Mutating a nanobody against a Desulfobacter dehydratase

The target was the 3-hydroxymyristoyl/3-hydroxydecanoyl-(acyl carrier protein) dehydratase of Desulfobacter: MTPSVEMADRSGPGYEVSKISMTEASIITARTIFAPESPWFDGHFPDNPIVPGIAQMSMIFDLMQRTMGPGVKLEGFKRVRFKQLIRPNTPISVLIKPAKKTPNRFEYQLTADQKVVCTGFIDIRIGQTVRPPEQGNRM

The starting binder was a 113-residue nanobody: QVQLQESGGGLVQAGGSLRLSCAASGNTSSIYLMGWYRQAPGKEREFVAAIAGGVLTNYADSVKGRFTISRDNAKNTVYLQMNSLKPEDTAVYYCASNYGDYWGQGTQVTVSS

In silico complex, binder last:
């Protein structure tokens, strides 16, 4: 139990992520929360802080980088639906899984307060650039 | 430390097939991506195929539809199934982890006409 965790660090991505897990079938789960001090609420909105849609999408791509590697590239989002507003300090459950028929597409869902609050698809790709053996990347 | 060992190279006639394997050992939990690269004499090493998370794949345009990368359930071995081979596929094929953090020693593939 750490009271200092309640004071979000403004130098980070603007949310906390925990319990990241990925199965062999590439099903990803995680928990996230946007603290009231998050810069994502600057101007959004005065006296009515709401997690912006772009912040939700940014967090989904961040999870793809954390699970598939920092070299993945964003191709885009598709069919994004924002079903419920998300307020500060609301725990969010994240589920991401491969789409059935489209290579390199993942379907995602955010759940808060036992309700689906956001759904969509994210398309990503692996980069092709490689570091040559002479340069090695780990010293 | 991660060690990578390629196998499965050899001599094959044009139109034939080969299956390359890359076995990883050591600190394999640090591996999020495995890839195949190739180098012909006098040329730069070039990308062939890569796989992340068991499902996320990419291929060079020159091999799409002919080559397939896959990973077994243990996540320590990746395969490159090479079909409809052409003389221009002749090269040393290298396995690499995480965009080149570690490299194997290479396996020769020679496609004769």
């Amino acid at each position: 139990m750490t009271p200092s965790v309640e004071m979000a660090d403004r130098s980070g991505p603007g949310y906390e992520v925990s319990k990241i897990s990925m199965t062999e079938a590439s099903i990803i789960t995680a928990r996230t929360i946007f603290a009231p001090e998050s810069p994502w609420f600057d101007g959004h909105f005065p006296d009515n802080p709401i997690v912006p849609g772009i912040a939700q999408m940014s967090m989904i791509f961040d999870l793809m980088q954390r699970t598939m590697g920092p070299g993945v590239k964003l191709e885009g989002f598709k069919r994004v639906r924002f079903k419920q507003l998300i307020r500060p300090n609301t725990p969010i459950s994240v589920l991401i899984k491969p789409a059935k028929k489209t290579p390199n597409r993942f379907e995602y869902q955010l759940t808060a307060d036992q309700k689906v609050v956001c759904t969509g698809f994210i398309d990503i790709r692996i980069g092709q650039t490689v570091r040559p053996p002479e340069q090695g990347n780990r010293m | 430390q991660v060690q990578l060992q390629e196998s499965g190279g050899g001599l094959v006639q044009a139109g034939g097939s080969l299956r390359l394997s890359c076995a990883a050992s050591g600190n394999t939990s640090s591996i999020y991506l495995m890839g195949w690269y190739r180098q012909a004499p006098g040329k730069e090493r070039e990308f062939v195929a890569a796989i992340a998370g068991g499902v996320l794949t990419n291929y060079a345009d020159s091999v799409k539809g002919r080559f397939t990368i896959s990973r077994d359930n243990a996540k320590n071995t990746v395969y490159l199934q090479m079909n409809s081979l052409k003389p221009e596929d002749t090269a040393v094929y290298y396995c690499a982890s995480n965009y080149g953090d570690y490299w194997g020693q290479g396996t020769q593939v020679t496609v004769s006409s």

The site took in strand residues S26, F106 and I126 of the target, its helical M68, and its tail from G127 onward. At the start, binder CDR2 lay against the strands, CDR1 reached M68 and I126, and CDR3 and the framework met the tail. Numbering is sequential along each chain and follows no antibody scheme. All structures and binding outcomes here were computed, and none was measured. Each design was made from, and compared with, the best so far, called the template.

1. A52L was predicted to be very harmful. The alanine in CDR2 had rested against target I126, and with leucine the nanobody could not be placed reliably. Probably the space suited a methyl group but not a branched side chain.

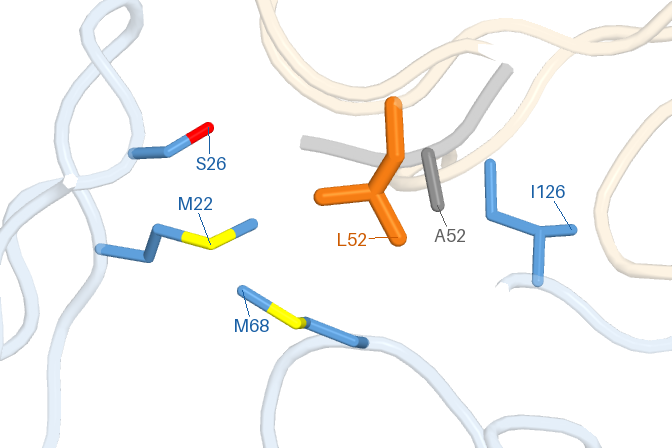
A52L near target M22, S26, M68 and I126, with the old side chain gray, the new one orange and target residues blue. The close-ups each come from a single predicted structure, whose polar contacts are dashed; the description keeps to bonds found in a majority of the models.

2. G100S, in CDR3, was predicted to be harmful. The glycine backbone had hydrogen-bonded to target N137, whereas serine only grazed target P132 and P133. Binder N58 and Y99 also lost hydrogen bonds to the target backbone, suggesting a shift that spread beyond the mutation.

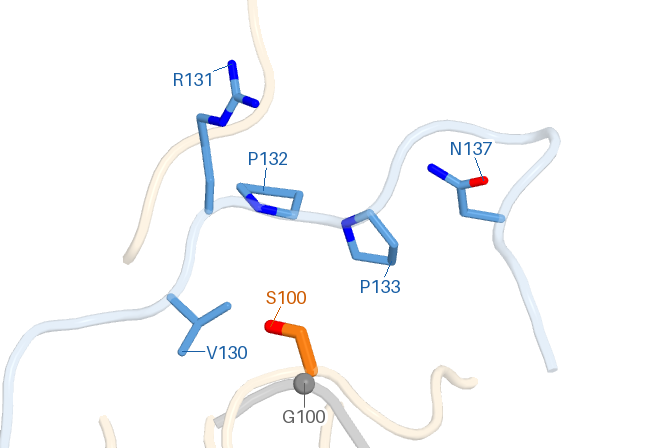
G100S beside target P132, P133 and N137.

3. The pair Y32H/L56G was predicted to be severely harmful. Y32 had lain against target M68, G69 and P70, and L56 among target M68, N104, I124 and I126. No dependable complex emerged. Removing the leucine plausibly emptied a hydrophobic patch, though the histidine may have contributed.

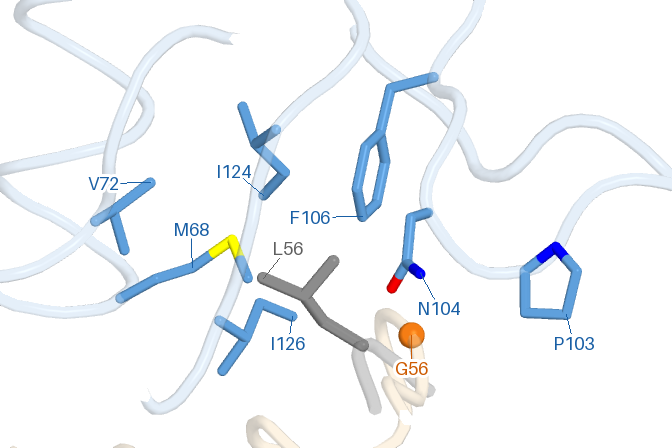
L56G among target M68, N104, I124 and I126.

4. Y32K/N58E was predicted to be helpful, and this design became the template. Lysine lay along target T67, M68 and G69, much as tyrosine had. N58 had hydrogen-bonded to the backbone of target I126; glutamate packed against that residue, formed a salt bridge with target R125 and hydrogen-bonded to target Q128. Charge pairing offers a likely explanation, but neither mutation was tested alone.

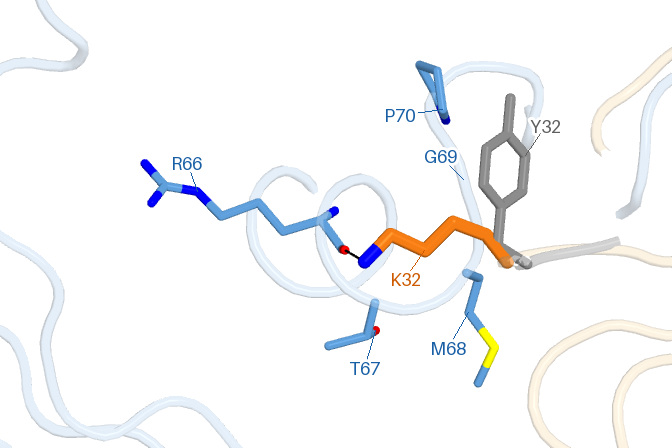
Y32K beside target T67, M68 and G69.

5. G100T was predicted to be harmless but no improvement, so the template kept glycine. That glycine now only brushed target R131, and threonine made similarly faint contact with target T129 to R131. Binder Y99 traded a hydrogen bond to target G71 for one to T129, so gains and losses may have balanced.

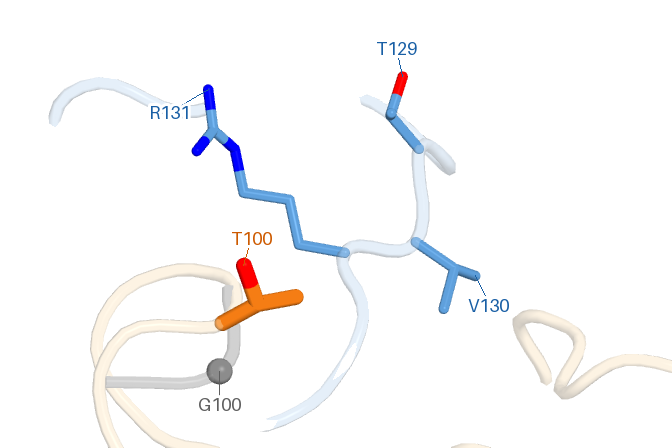
G100T near target T129, V130 and R131.

6. Together, G54S/Y99L were predicted to be helpful, and both were carried forward. Where glycine had scarcely reached the target, S54 hydrogen-bonded to target S26 and the backbone of target E24. L99 kept the backbone bond to target R131 but gave up the tyrosine's contacts with target G71, I126 and G127. The serine's new bonds may have outweighed that loss.

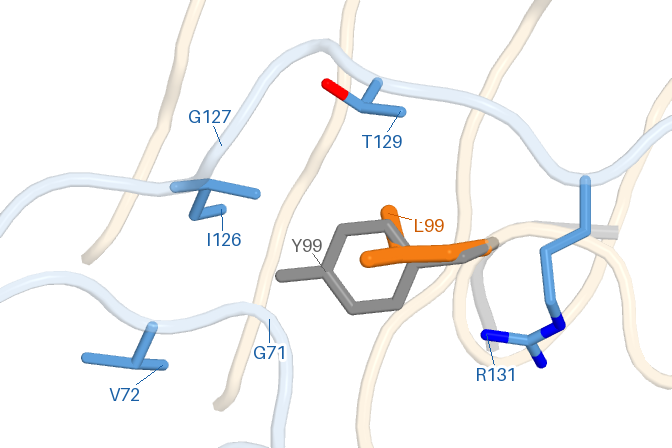
Y99L with target G71, I126, G127 and R131.

7. A50Y/I51K was predicted to be very harmful. A50 had packed against target I126, which binder I51 only skimmed, and the mutant had no convincing binding mode. The ring may have crowded the target, or the lysine disturbed the nanobody's own packing.

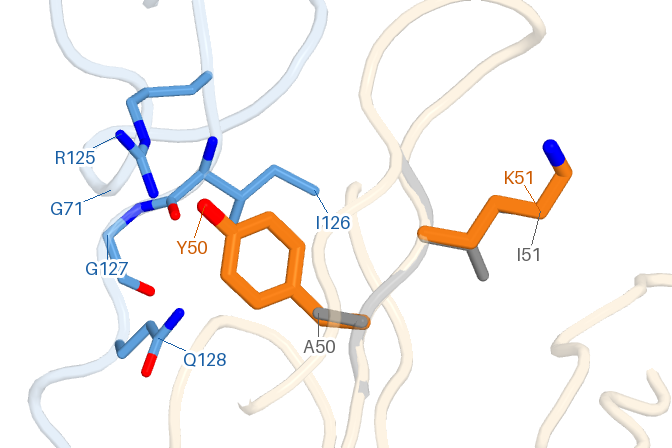
A50Y/I51K laid onto the template's pose, near target R125, I126 and Q128.

8. For K32L/G53A, the predicted effect was harmful. L32 added target M68 to the lysine's contact with target G69, and A53 settled against target M22 and M68, which glycine had hardly touched. This extra hydrophobic contact did not explain the decline.

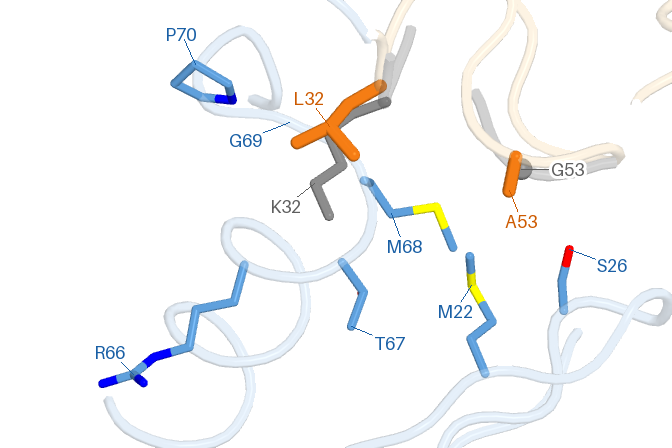
K32L/G53A beside target M22, M68 and G69.

9. I51L/L56K was predicted to be strongly harmful. I51 had made little contact, while L56 had nestled against target N104, I124 and I126. The mutant's placement was uncertain. A charge between two isoleucines seems the likelier cause, although the mutations were not separated.

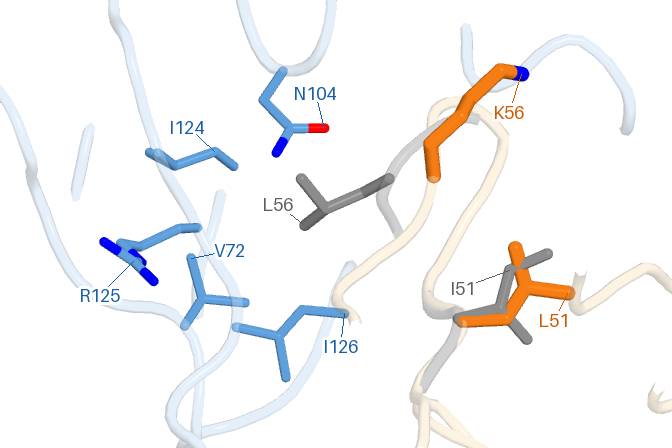
I51L/L56K overlaid on the template's pose, with target N104, I124 and I126.

10. On its own, L56Y was predicted to be very harmful. The leucine's fit against target N104, I124 and I126 gave way to no reliable complex. Taken with the glycine and lysine designs, this suggested a need for a medium-sized aliphatic side chain.

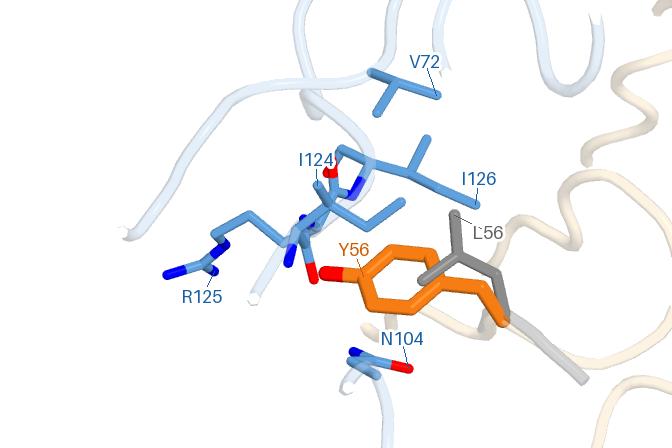
L56Y laid onto the template's pose, among target N104, I124 and I126.

11. A50L was predicted to be severely harmful. Alanine had sat against target I126, and the leucine design could not be positioned with confidence. Since both residues are nonpolar, size was the probable obstacle.

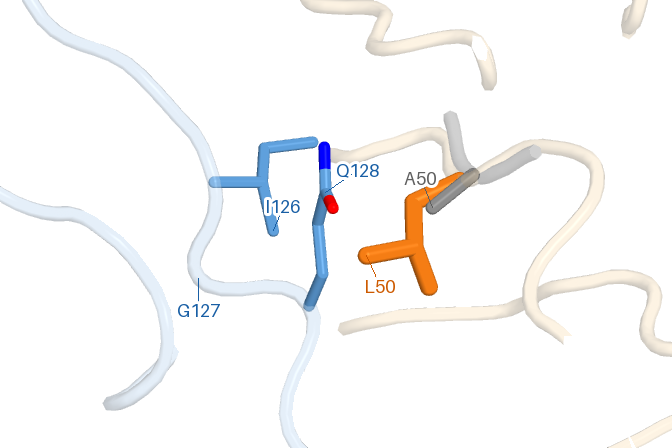
A50L beside target I126, G127 and Q128.

12. The prediction for S54G/E58T was that it would be very harmful. Of the serine's bonds, glycine kept only the backbone one to target S26. Threonine bonded to the backbone of target I126 but lacked the glutamate's links to target R125 and Q128, and binder Y59 lost its bond to Q128 too. Either set of polar losses could have been responsible.

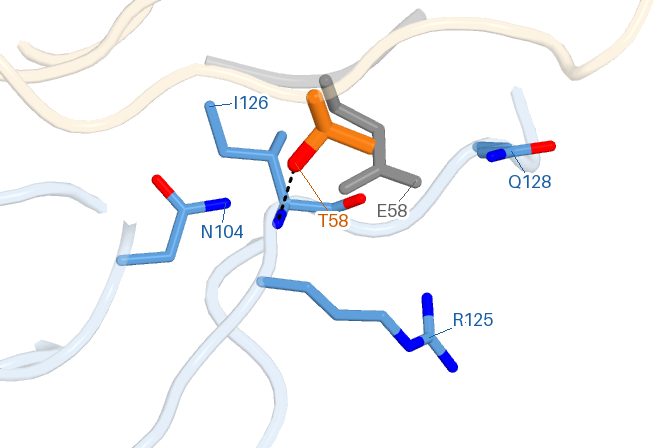
E58T near target R125, I126 and Q128.

13. E58I/D101L was predicted to be highly harmful. E58 had paired with target R125 and D101 with target R131. Hydrophobic replacements cannot form these salt bridges, which may be why no trustworthy arrangement was found.

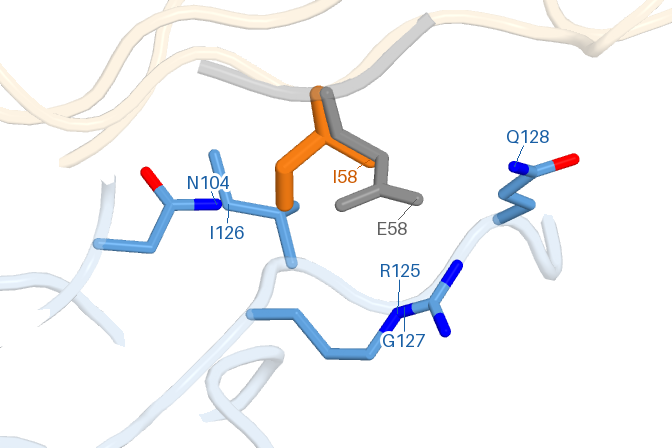
E58I overlaid on the template's pose, beside target R125, I126 and Q128.

14. T57Y/D101Y was predicted to be harmful. Position 57 touched target N104 and I126 lightly with either residue. Y101 leaned on target R131 in place of the salt bridge, and binder W103 lost its hydrogen bond to that arginine's backbone. Packing apparently substituted poorly for charge, though T57Y may have shared the cost.

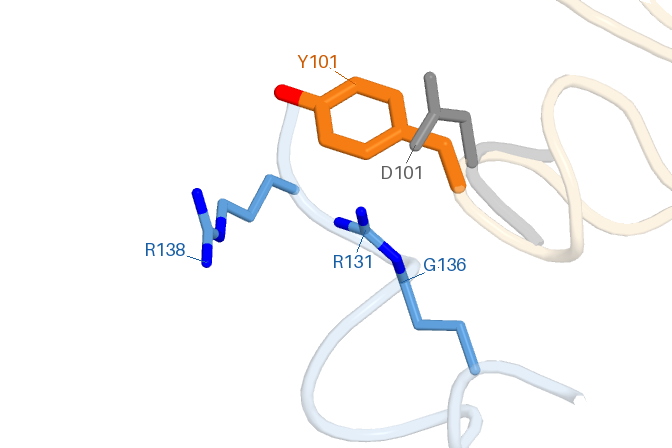
D101Y with target R131, G136 and R138.

15. In combination, A50N/G53F were predicted to be very harmful. A50 had contacted target I126, and G53 had just reached target M22, S26 and M68. Enlarging both left the binding mode unresolved, consistent with tight space under CDR2.

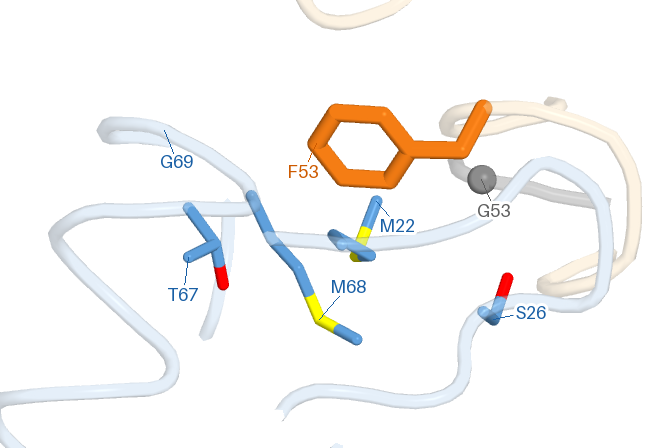
G53F near target M22, S26 and M68.

16. I51T/Y102N was predicted to be harmful. Position 51 still only grazed target I126, and position 102 had no lasting target contact before or after. Binder L99 lost its backbone bond to target R131, but the mutated residues' own contacts offered no explanation.

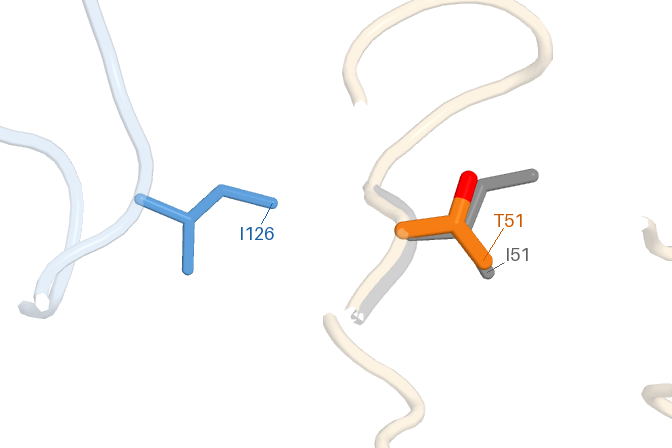
I51T beside target I126.

17. L33I, in CDR1, was predicted to be helpful and was retained. Leucine had packed against target I126; isoleucine kept that contact and also reached target G69 and G71. Binder Y37 gained a hydrogen bond to the backbone of target T129, while binder L99 lost its bond to target R131. Branching nearer the backbone probably fitted this glycine-rich loop better.

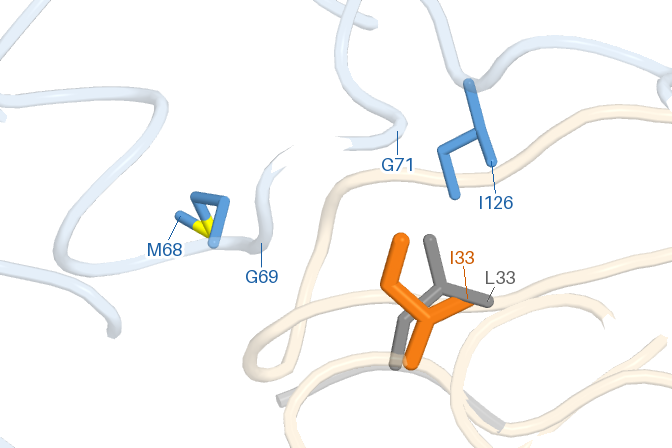
L33I among target G69, G71 and I126.

The best design carried Y32K/L33I/G54S/N58E/Y99L and was predicted to be a far better binder than the start: QVQLQESGGGLVQAGGSLRLSCAASGNTSSIKIMGWYRQAPGKEREFVAAIAGSVLTEYADSVKGRFTISRDNAKNTVYLQMNSLKPEDTAVYYCASNLGDYWGQGTQVTVSS

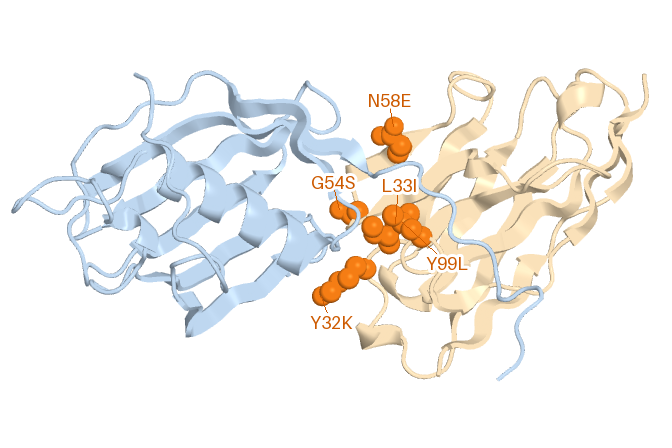
The final complex, with the target pale blue, the binder pale orange and side chains that differ from the start as orange spheres.

The predictions favored a close hydrophobic fit around target I126, supplied by binder I33, A50 and L56. Position 56 did best with leucine and positions 50 and 52 with alanine; tyrosine at the first, or leucine at either of the others, was enough to upset the modelled complex. Designs that enlarged G53 or replaced I51 also fared worse, though always alongside another mutation.

Around this core, the predictions favored polar partners: serine at binder position 54 for target E24 and S26, and acidic side chains at 58 and 101 for target R125 and R131. The evidence for these came from paired mutations. Binder framework residues Y37, R45, F47 and W103 lined the target's tail but were never varied. The changes to avoid were added bulk at the small CDR2 positions and loss of the charges facing the target's arginines.